Substitutions in a nanobody directed at KaiB

The target is the circadian clock protein KaiB from Rhodoblastus acidophilus.

Target sequence: MEGREAYRLLLFVSGATPRSMRAVAAVRNLCDTRLPGAYRLDVIDAFLDPVLARDHQILALPTLLRLSPGPTKMFVGDISDPVRLAAGLGLSWRPVIAPGAPS

Starting nanobody, numbered sequentially along the chain: QLQLVESGGGLVQPGGSLRLSCEASGFTISNYDMGWYRQAPGKQRELVAFILSSNVRLYADSVKGRFTISRDNAKNTVYLQMNSLRPEDTAIYYCAAVSYRGGGTFYYWGKGTPVTVSS

Predicted starting complex, target first:
Amino acid sequence: MEGREAYRLLLFVSGATPRSMRAVAAVRNLCDTRLPGAYRLDVIDAFLDPVLARDHQILALPTLLRLSPGPTKMFVGDISDPVRLAAGLGLSWRPVIAPGAPS
Amino acid sequence: QLQLVESGGGLVQPGGSLRLSCEASGFTISNYDMGWYRQAPGKQRELVAFILSSNVRLYADSVKGRFTISRDNAKNTVYLQMNSLRPEDTAIYYCAAVSYRGGGTFYYWGKGTPVTVSS
Repeated sequence: MEGREAYRLLLFVSGATPRSMRAVAAVRNLCDTRLPGAYRLDVIDAFLDPVLARDHQILALPTLLRLSPGPTKMFVGDISDPVRLAAGLGLSWRPVIAPGAPS
Repeated sequence: QLQLVESGGGLVQPGGSLRLSCEASGFTISNYDMGWYRQAPGKQRELVAFILSSNVRLYADSVKGRFTISRDNAKNTVYLQMNSLRPEDTAIYYCAAVSYRGGGTFYYWGKGTPVTVSS
């Protein structure tokens, strides 16, 4: 399996609320841009799986966990801010400078 | 060309059930997040149920325990099973496929299927 350095992410949300969906979109947008094909996102509805939320010590929603690359990092706060989210995941923010011409 | 076609809407009495279907053509739903949205007259379109490409399901509080979203990738179809229907569920129901690219979120919408729950 080719995935030792791949990102594994758990996103805990409160169902299909606007705040939850903004968090999903923010994580997807960042990771599809910066980690294309190199991440796995699992989304957990903490109301439907409260045992899993408790087991990971989730105290606020939404909360993002980066399980890999280690060590485990927890990001609680404004997940919709792409600069803060990238920093929380250990990624440098990079503006799109080139128009995407093939190299 | 990309299309989402909803079906299964209609008139139903309170307490009844309906099953909505959303068949996709021109793309394969297995790699998309998919959702059911609804819009009642004079209200904004709201998310009802969402299914991620991983098959994780999220629901609005107003429908938890009554509605179930599912997908059948072999039929390229997303479903919404609606049980214990109430008059406030009356709306046009829209299927959507969600794409994330370039920092944006893009929705491909169906044309909608009307659901009326008469009281």

Every structure and binding effect described here is computed rather than measured.

(1) The first candidate carries D33W in CDR1 and is strongly disfavored by the calculation relative to the starting design. Binder Asp33 forms a salt bridge with Arg28 on a target helix, whereas the tryptophan variant cannot be placed reliably on KaiB. Loss of the charge pairing is a likely cause, perhaps compounded by the bulky indole.

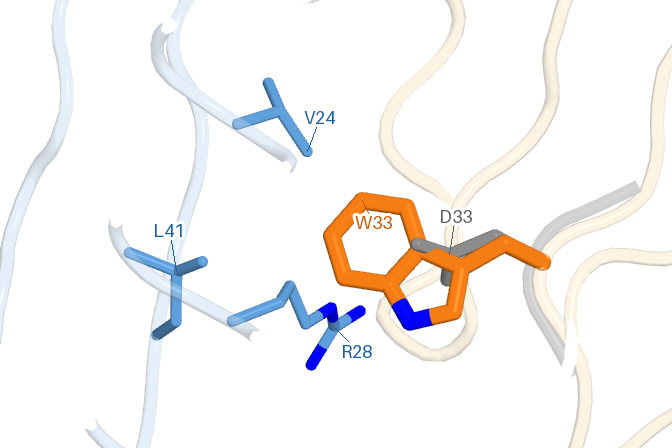
D33W laid onto the earlier design's pose, with the old side chain gray, the new one orange, and target Val24, Arg28 and Leu41 blue. Dashes in these pictures mark polar contacts in a single prediction; a bond that most other predictions lack is treated as absent in the text.

(2) R57T, in CDR2, leaves the prediction essentially unchanged, and the starting design remains the running best. Binder Arg57 only grazes target Leu48, and threonine makes no lasting contact. The hydrogen bond from binder Ser53 to target Arg28 also disappears, which suggests that neither contact contributes much.

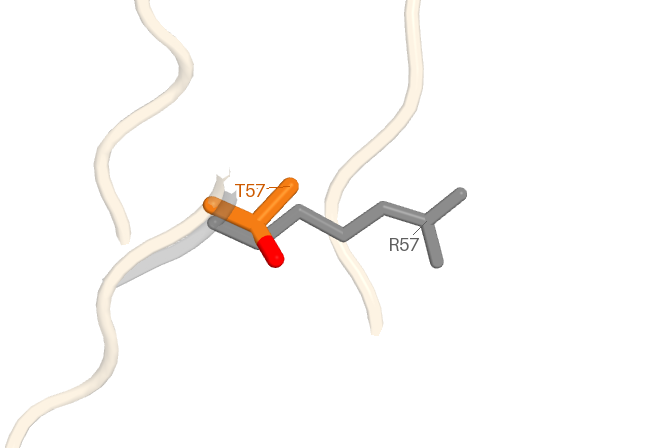
R57T, with no target residue near enough to be drawn.

(3) The calculation strongly disfavors F50S+G102V+G104E, which alters CDR2 and CDR3. In the running best, binder Phe50 rests against target Met21, binder Gly102 brushes target Thr33, and the backbone of binder Gly104 hydrogen-bonds to target Asn29. The candidate has no dependable binding geometry. Removing an aromatic contact or stiffening a glycine-rich loop could be responsible, but these effects cannot be separated.

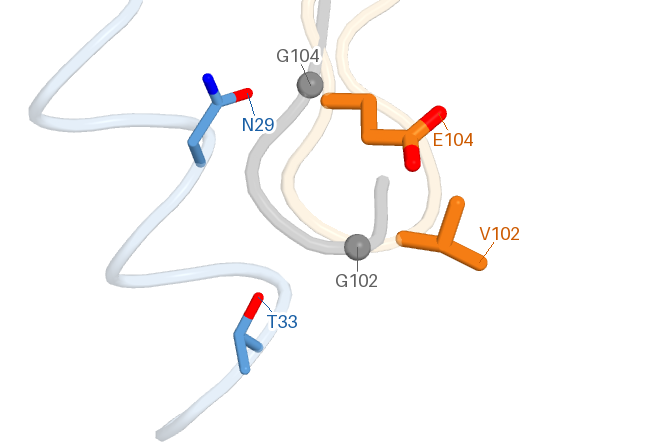
G102V and G104E, with target Asn29 and Thr33.

(4) V56W, in CDR2, is favored by the calculation and becomes the running best. Binder Val56 packs only against Val43 of a target strand, while tryptophan covers target Asp42, Val43 and Ile44 and hydrogen-bonds to Asp42. Binder Ser54 also gains a hydrogen bond to the backbone of target Leu41. The benefit may come from better polar anchoring along this strand as much as from the larger ring.

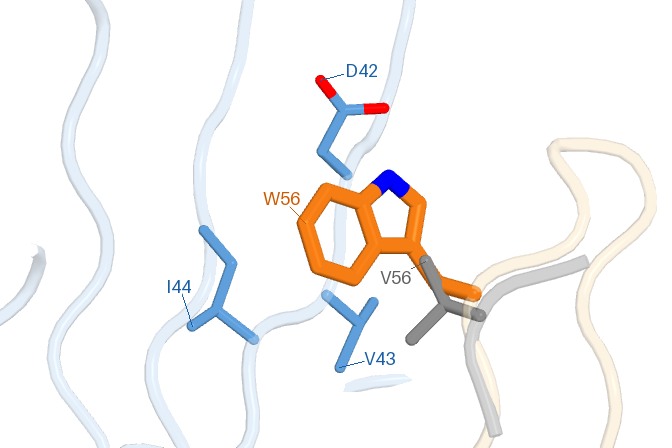
V56W beside target Asp42, Val43 and Ile44.

(5) With R101T in CDR3, the candidate is disfavored and set aside. Binder Arg101 hydrogen-bonds through its backbone to target Asn29 and lies against target Pro102, and threonine sustains neither contact. Because threonine branches at its β-carbon, it may shift the main chain away from the conformation that reaches Asn29.

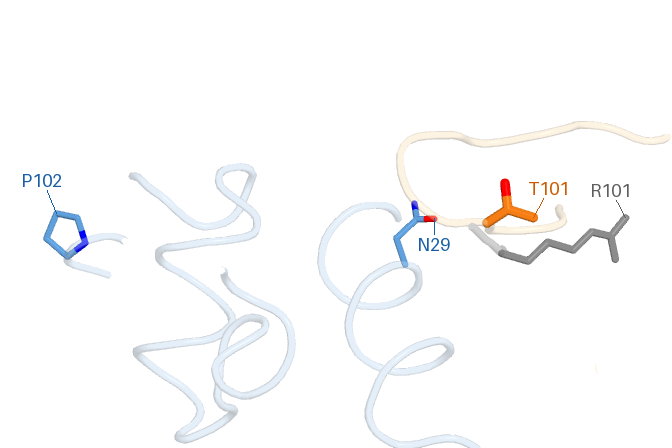
R101T, with target Asn29 and Pro102.

(6) Y100F, also in CDR3, is heavily disfavored. Binder Tyr100 lies across Ala25, Arg28 and Asn29 of the target helix, whereas phenylalanine meets Val24, Ala25 and Arg28. The two side chains differ only by a hydroxyl, which may help seat the ring on this partly polar surface, although the modest change in contacts does not fully explain so large a penalty.

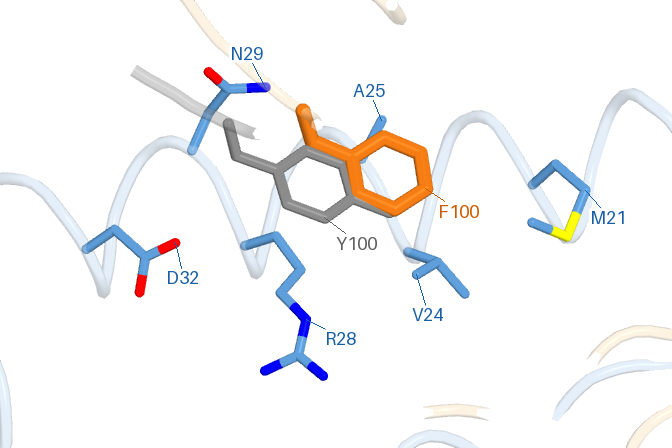
Y100F among target Met21, Val24, Ala25, Arg28, Asn29 and Asp32.

(7) The calculation disfavors the CDR2 substitution Y59I. The main-chain hydrogen bond between binder residue 59 and Ala16 in a target loop survives, and binder Lys64 gains a contact with target Leu48. The contacts therefore do not account for the result. Tyrosine may support the local structure of the nanobody better than a β-branched residue does.

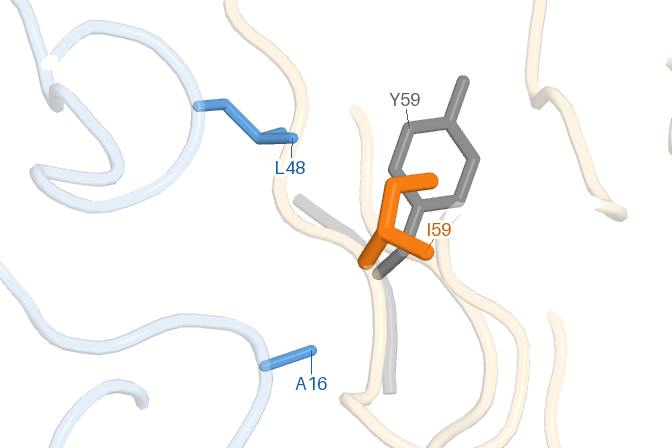
Y59I, with target Ala16 and Leu48.

(8) Y107K, in CDR3, is favored and joins V56W in the running best. Neither tyrosine nor lysine at this position holds a persistent contact with KaiB, so the interface offers no direct explanation. An indirect effect on the conformation or charge of the loop is possible.

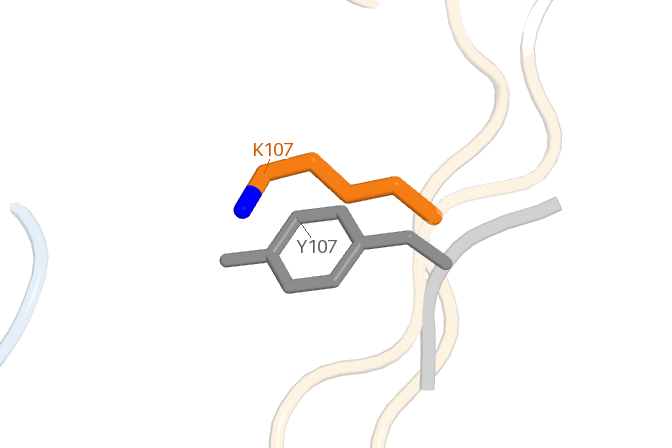
Y107K, with no target residue within drawing distance.

(9) F50Y+L58I+R101K, spanning CDR2 and CDR3, is disfavored by a wide margin. Binder Tyr50 still meets target Met21, but binder Ile58 keeps only target Ala16 and Val43, losing the contacts that leucine makes with Val13 and Asp45. Binder Lys101 merely skims target Asn29, and the backbone hydrogen bonds to that residue from binder positions 101 and 104 are gone. Two parts of the interface thus loosen at once, and no single substitution can be blamed.

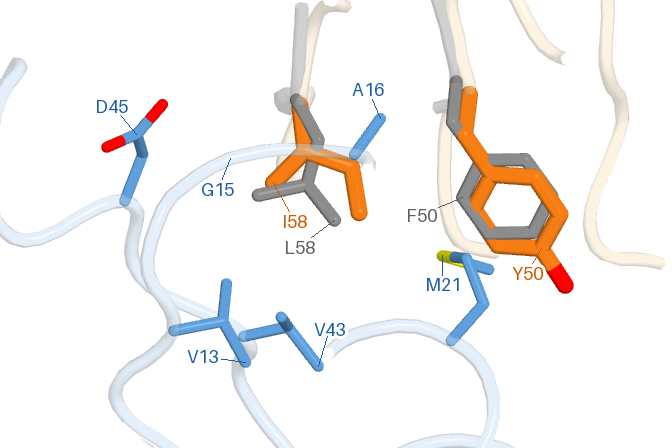
L58I and F50Y, with target Val13, Gly15, Ala16, Met21, Val43 and Asp45.

(10) S30R+W56S+G104E, one substitution in each CDR, is favored by the calculation, and all three are carried forward. Binder residue 30 has no stable target contact before or after, and binder Glu104 retains the backbone hydrogen bond to target Asn29. Binder Ser56 gives up target Asp42 and Ile44 but still packs against Val43 and now hydrogen-bonds to its backbone. Elsewhere, binder Ser53 loses its bond to target Arg28, and binder Leu58 its contact with target Asp45. A small polar residue may suit the exposed strand backbone, so bulk at position 56 appears dispensable, although the gain belongs to the combination.

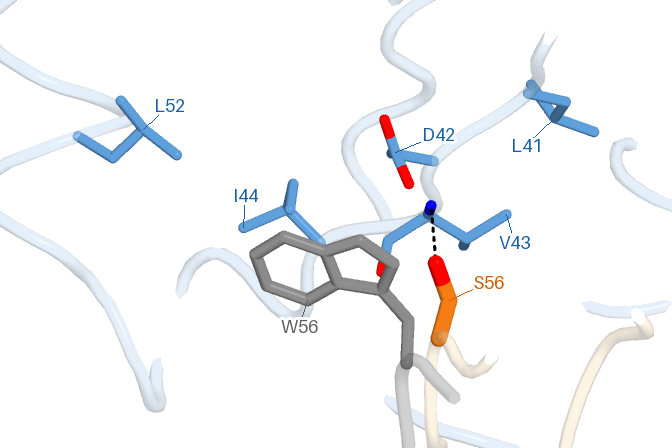
W56S, with target Leu41, Asp42, Val43, Ile44 and Leu52.

(11) The calculation is indifferent to E104D in CDR3, so the running best keeps Glu104. Both acidic residues hydrogen-bond to target Asn29 through the binder's main chain, which probably explains why shortening the side chain has little effect.

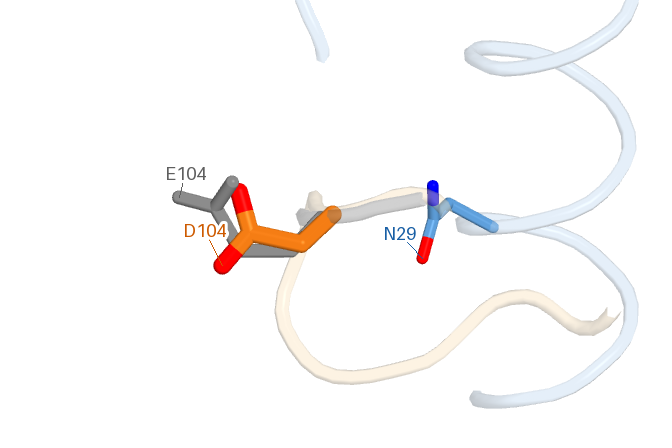
E104D beside target Asn29.

(12) R101Q, in CDR3, is neither favored nor disfavored and is not adopted. Glutamine preserves the backbone hydrogen bond from binder residue 101 to target Asn29. Taken with the threonine candidate, this suggests that keeping the bond matters more than keeping the positive charge.

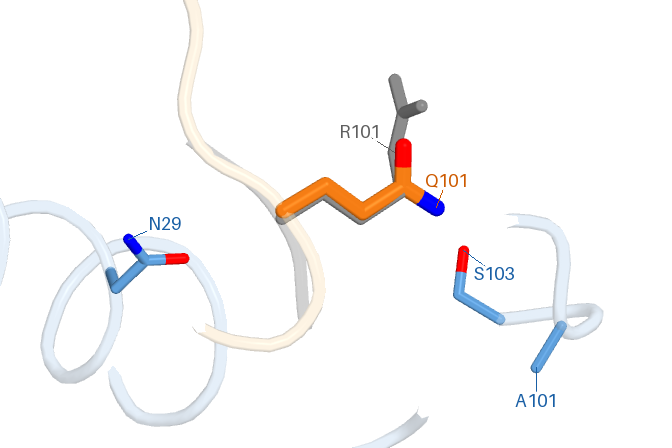
R101Q, with target Asn29, Ala101 and Ser103.

(13) S56A+Y100D+R101K, in CDR2 and CDR3, is strongly disfavored. No reliable complex emerges, so only the former contacts can be interpreted. Alanine lacks the hydroxyl with which binder Ser56 reaches the backbone of target Val43. Aspartate removes the ring of binder Tyr100 from target Ala25, Arg28 and Asn29, and lysine replaces an arginine whose backbone bonds to that same Asn29. Any of these changes could contribute.

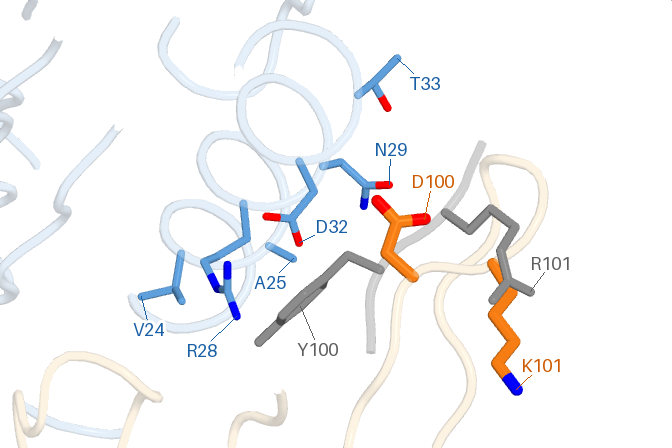
Y100D and R101K laid onto the earlier design's pose, with target Val24, Ala25, Arg28, Asn29, Asp32 and Thr33.

(14) The candidate bearing L52Y+Y59V+R101F, again in CDR2 and CDR3, is heavily disfavored. Binder Tyr52 adds target Val24 to the existing contact with Val43, and binder Leu58 regains target Asp45. However, binder Val59 loses the main-chain hydrogen bond to target Ala16, and binder Phe101 loses the one to target Asn29, leaving only glancing contacts. The extra packing apparently fails to offset those bonds, though the individual contributions are unresolved.

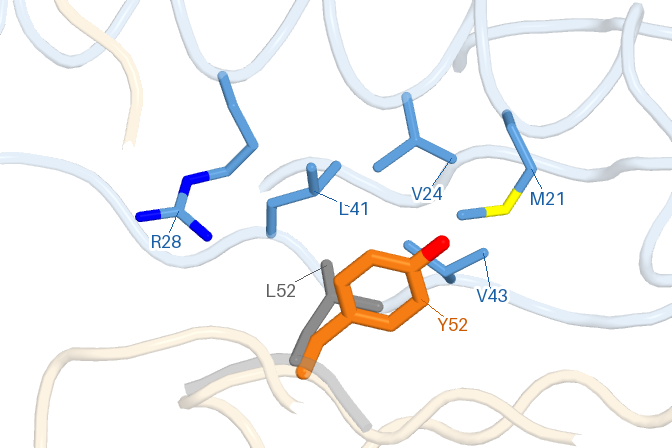
L52Y among target Met21, Val24, Arg28, Leu41 and Val43.

(15) S56T, in CDR2, is strongly disfavored by the calculation. Like serine, threonine packs against target Val43 and hydrogen-bonds to its backbone, but nearby binder Ser54 loses its bond to the backbone of target Leu41. That bond is also absent with the original Val56 and present with tryptophan or serine. This pattern suggests that β-branching, more than size, disturbs the fit of the loop against the strand.

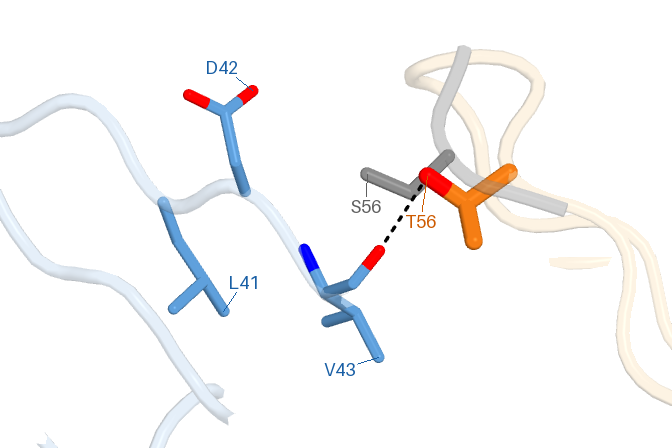
S56T beside target Leu41, Asp42 and Val43.

(16) E104T, in CDR3, makes no appreciable difference, and the running best stands. The binder's backbone hydrogen bond to target Asn29 persists with threonine, as it does with glycine, glutamate and aspartate. A negative charge therefore seems unnecessary here.

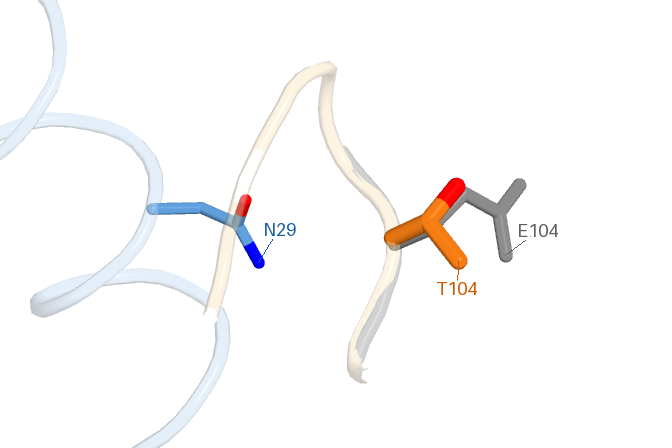
E104T beside target Asn29.

(17) The calculation strongly disfavors D33Q in CDR1. Glutamine is polar but neutral and cannot reproduce the salt bridge from binder Asp33 to target Arg28, and the candidate finds no well-defined position on KaiB. Since glutamine and tryptophan fare alike, the short acidic side chain is probably what this site requires.

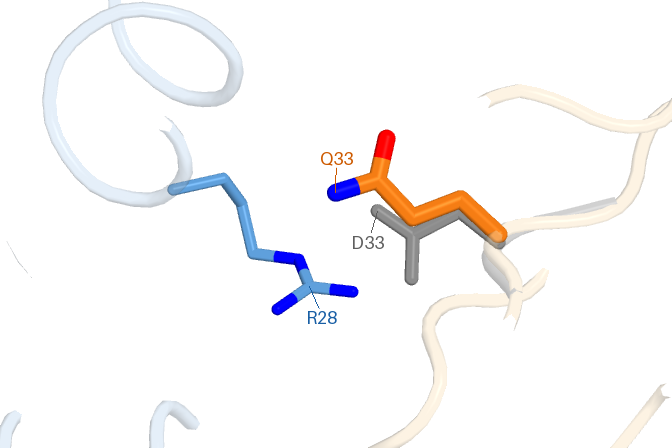
D33Q laid onto the earlier design's pose, with target Arg28.

(18) S54R+S56K+G103S, in CDR2 and CDR3, is disfavored by a large margin. Binder Arg54 forms a salt bridge with target Asp42 but also presses against the like-charged target Arg40, while binder Lys56 packs against target Asp42 instead of Val43. The hydrogen bonds that the two serines make to the target backbone at Leu41 and Val43 are lost, as are those from binder positions 103 and 104 to target Asn29. Neither the new salt bridge nor a restored bond from binder Ser53 to target Arg28 appears to compensate for the combined losses.

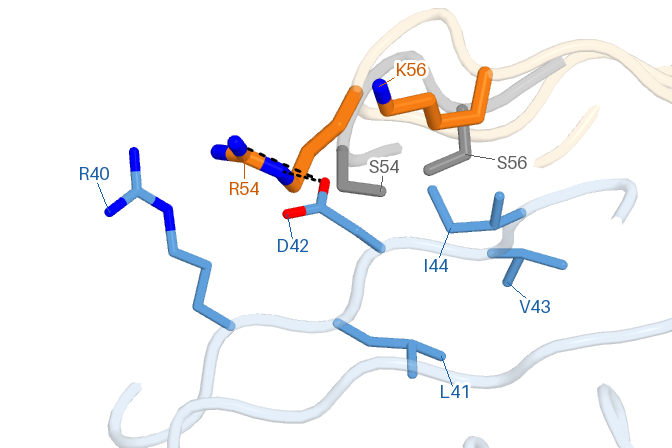
S54R and S56K, with target Arg40, Leu41, Asp42, Val43 and Ile44.

The best design overall is candidate 10, which differs from the start by S30R+V56S+G104E+Y107K. The calculation strongly favors it over the starting nanobody and predicts its interface with confidence.

Final sequence: QLQLVESGGGLVQPGGSLRLSCEASGFTIRNYDMGWYRQAPGKQRELVAFILSSNSRLYADSVKGRFTISRDNAKNTVYLQMNSLRPEDTAIYYCAAVSYRGGETFKYWGKGTPVTVSS

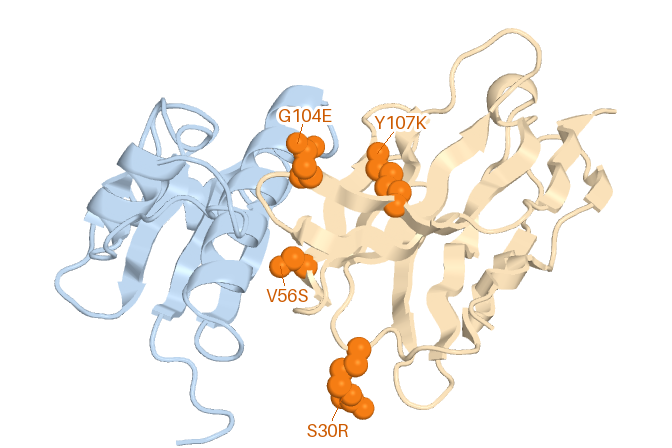
The whole final complex, with the target pale blue, the binder pale orange, and the side chains that differ from the start as orange spheres.

On the KaiB helix, the predictions favor an aspartate at binder position 33, paired with target Arg28, and a tyrosine at binder position 100, where even phenylalanine is costly. They also favor a CDR3 that presents the backbone of residues 101, 103 and 104 to target Asn29. Side chains there have some freedom: arginine or glutamine serves at 101, and glutamate, aspartate or threonine at 104.

Along the target strand, the preferred design uses small hydroxyl side chains, binder Ser54 and Ser56, to hydrogen-bond to the backbone of target Leu41 and Val43. Hydrophobic binder residues Leu47, Phe50, Leu52 and Leu58 together cover target Val13, Gly15, Ala16, Met21 and Val43, and binder Lys64 pairs with target Asp45, although none of these five is varied alone. Binder Tyr59 adds a main-chain bond to target Ala16, and lysine is preferred to tyrosine at binder position 107 for reasons the contacts do not reveal.

The predictions weigh against removing the charge of binder Asp33 or the hydroxyl of Tyr100, and against β-branched residues at binder positions 56, 59 and 101. Less certainly, because the evidence comes from combined substitutions, they also discourage long basic side chains near target Arg40 and added packing that comes at the expense of backbone hydrogen bonds.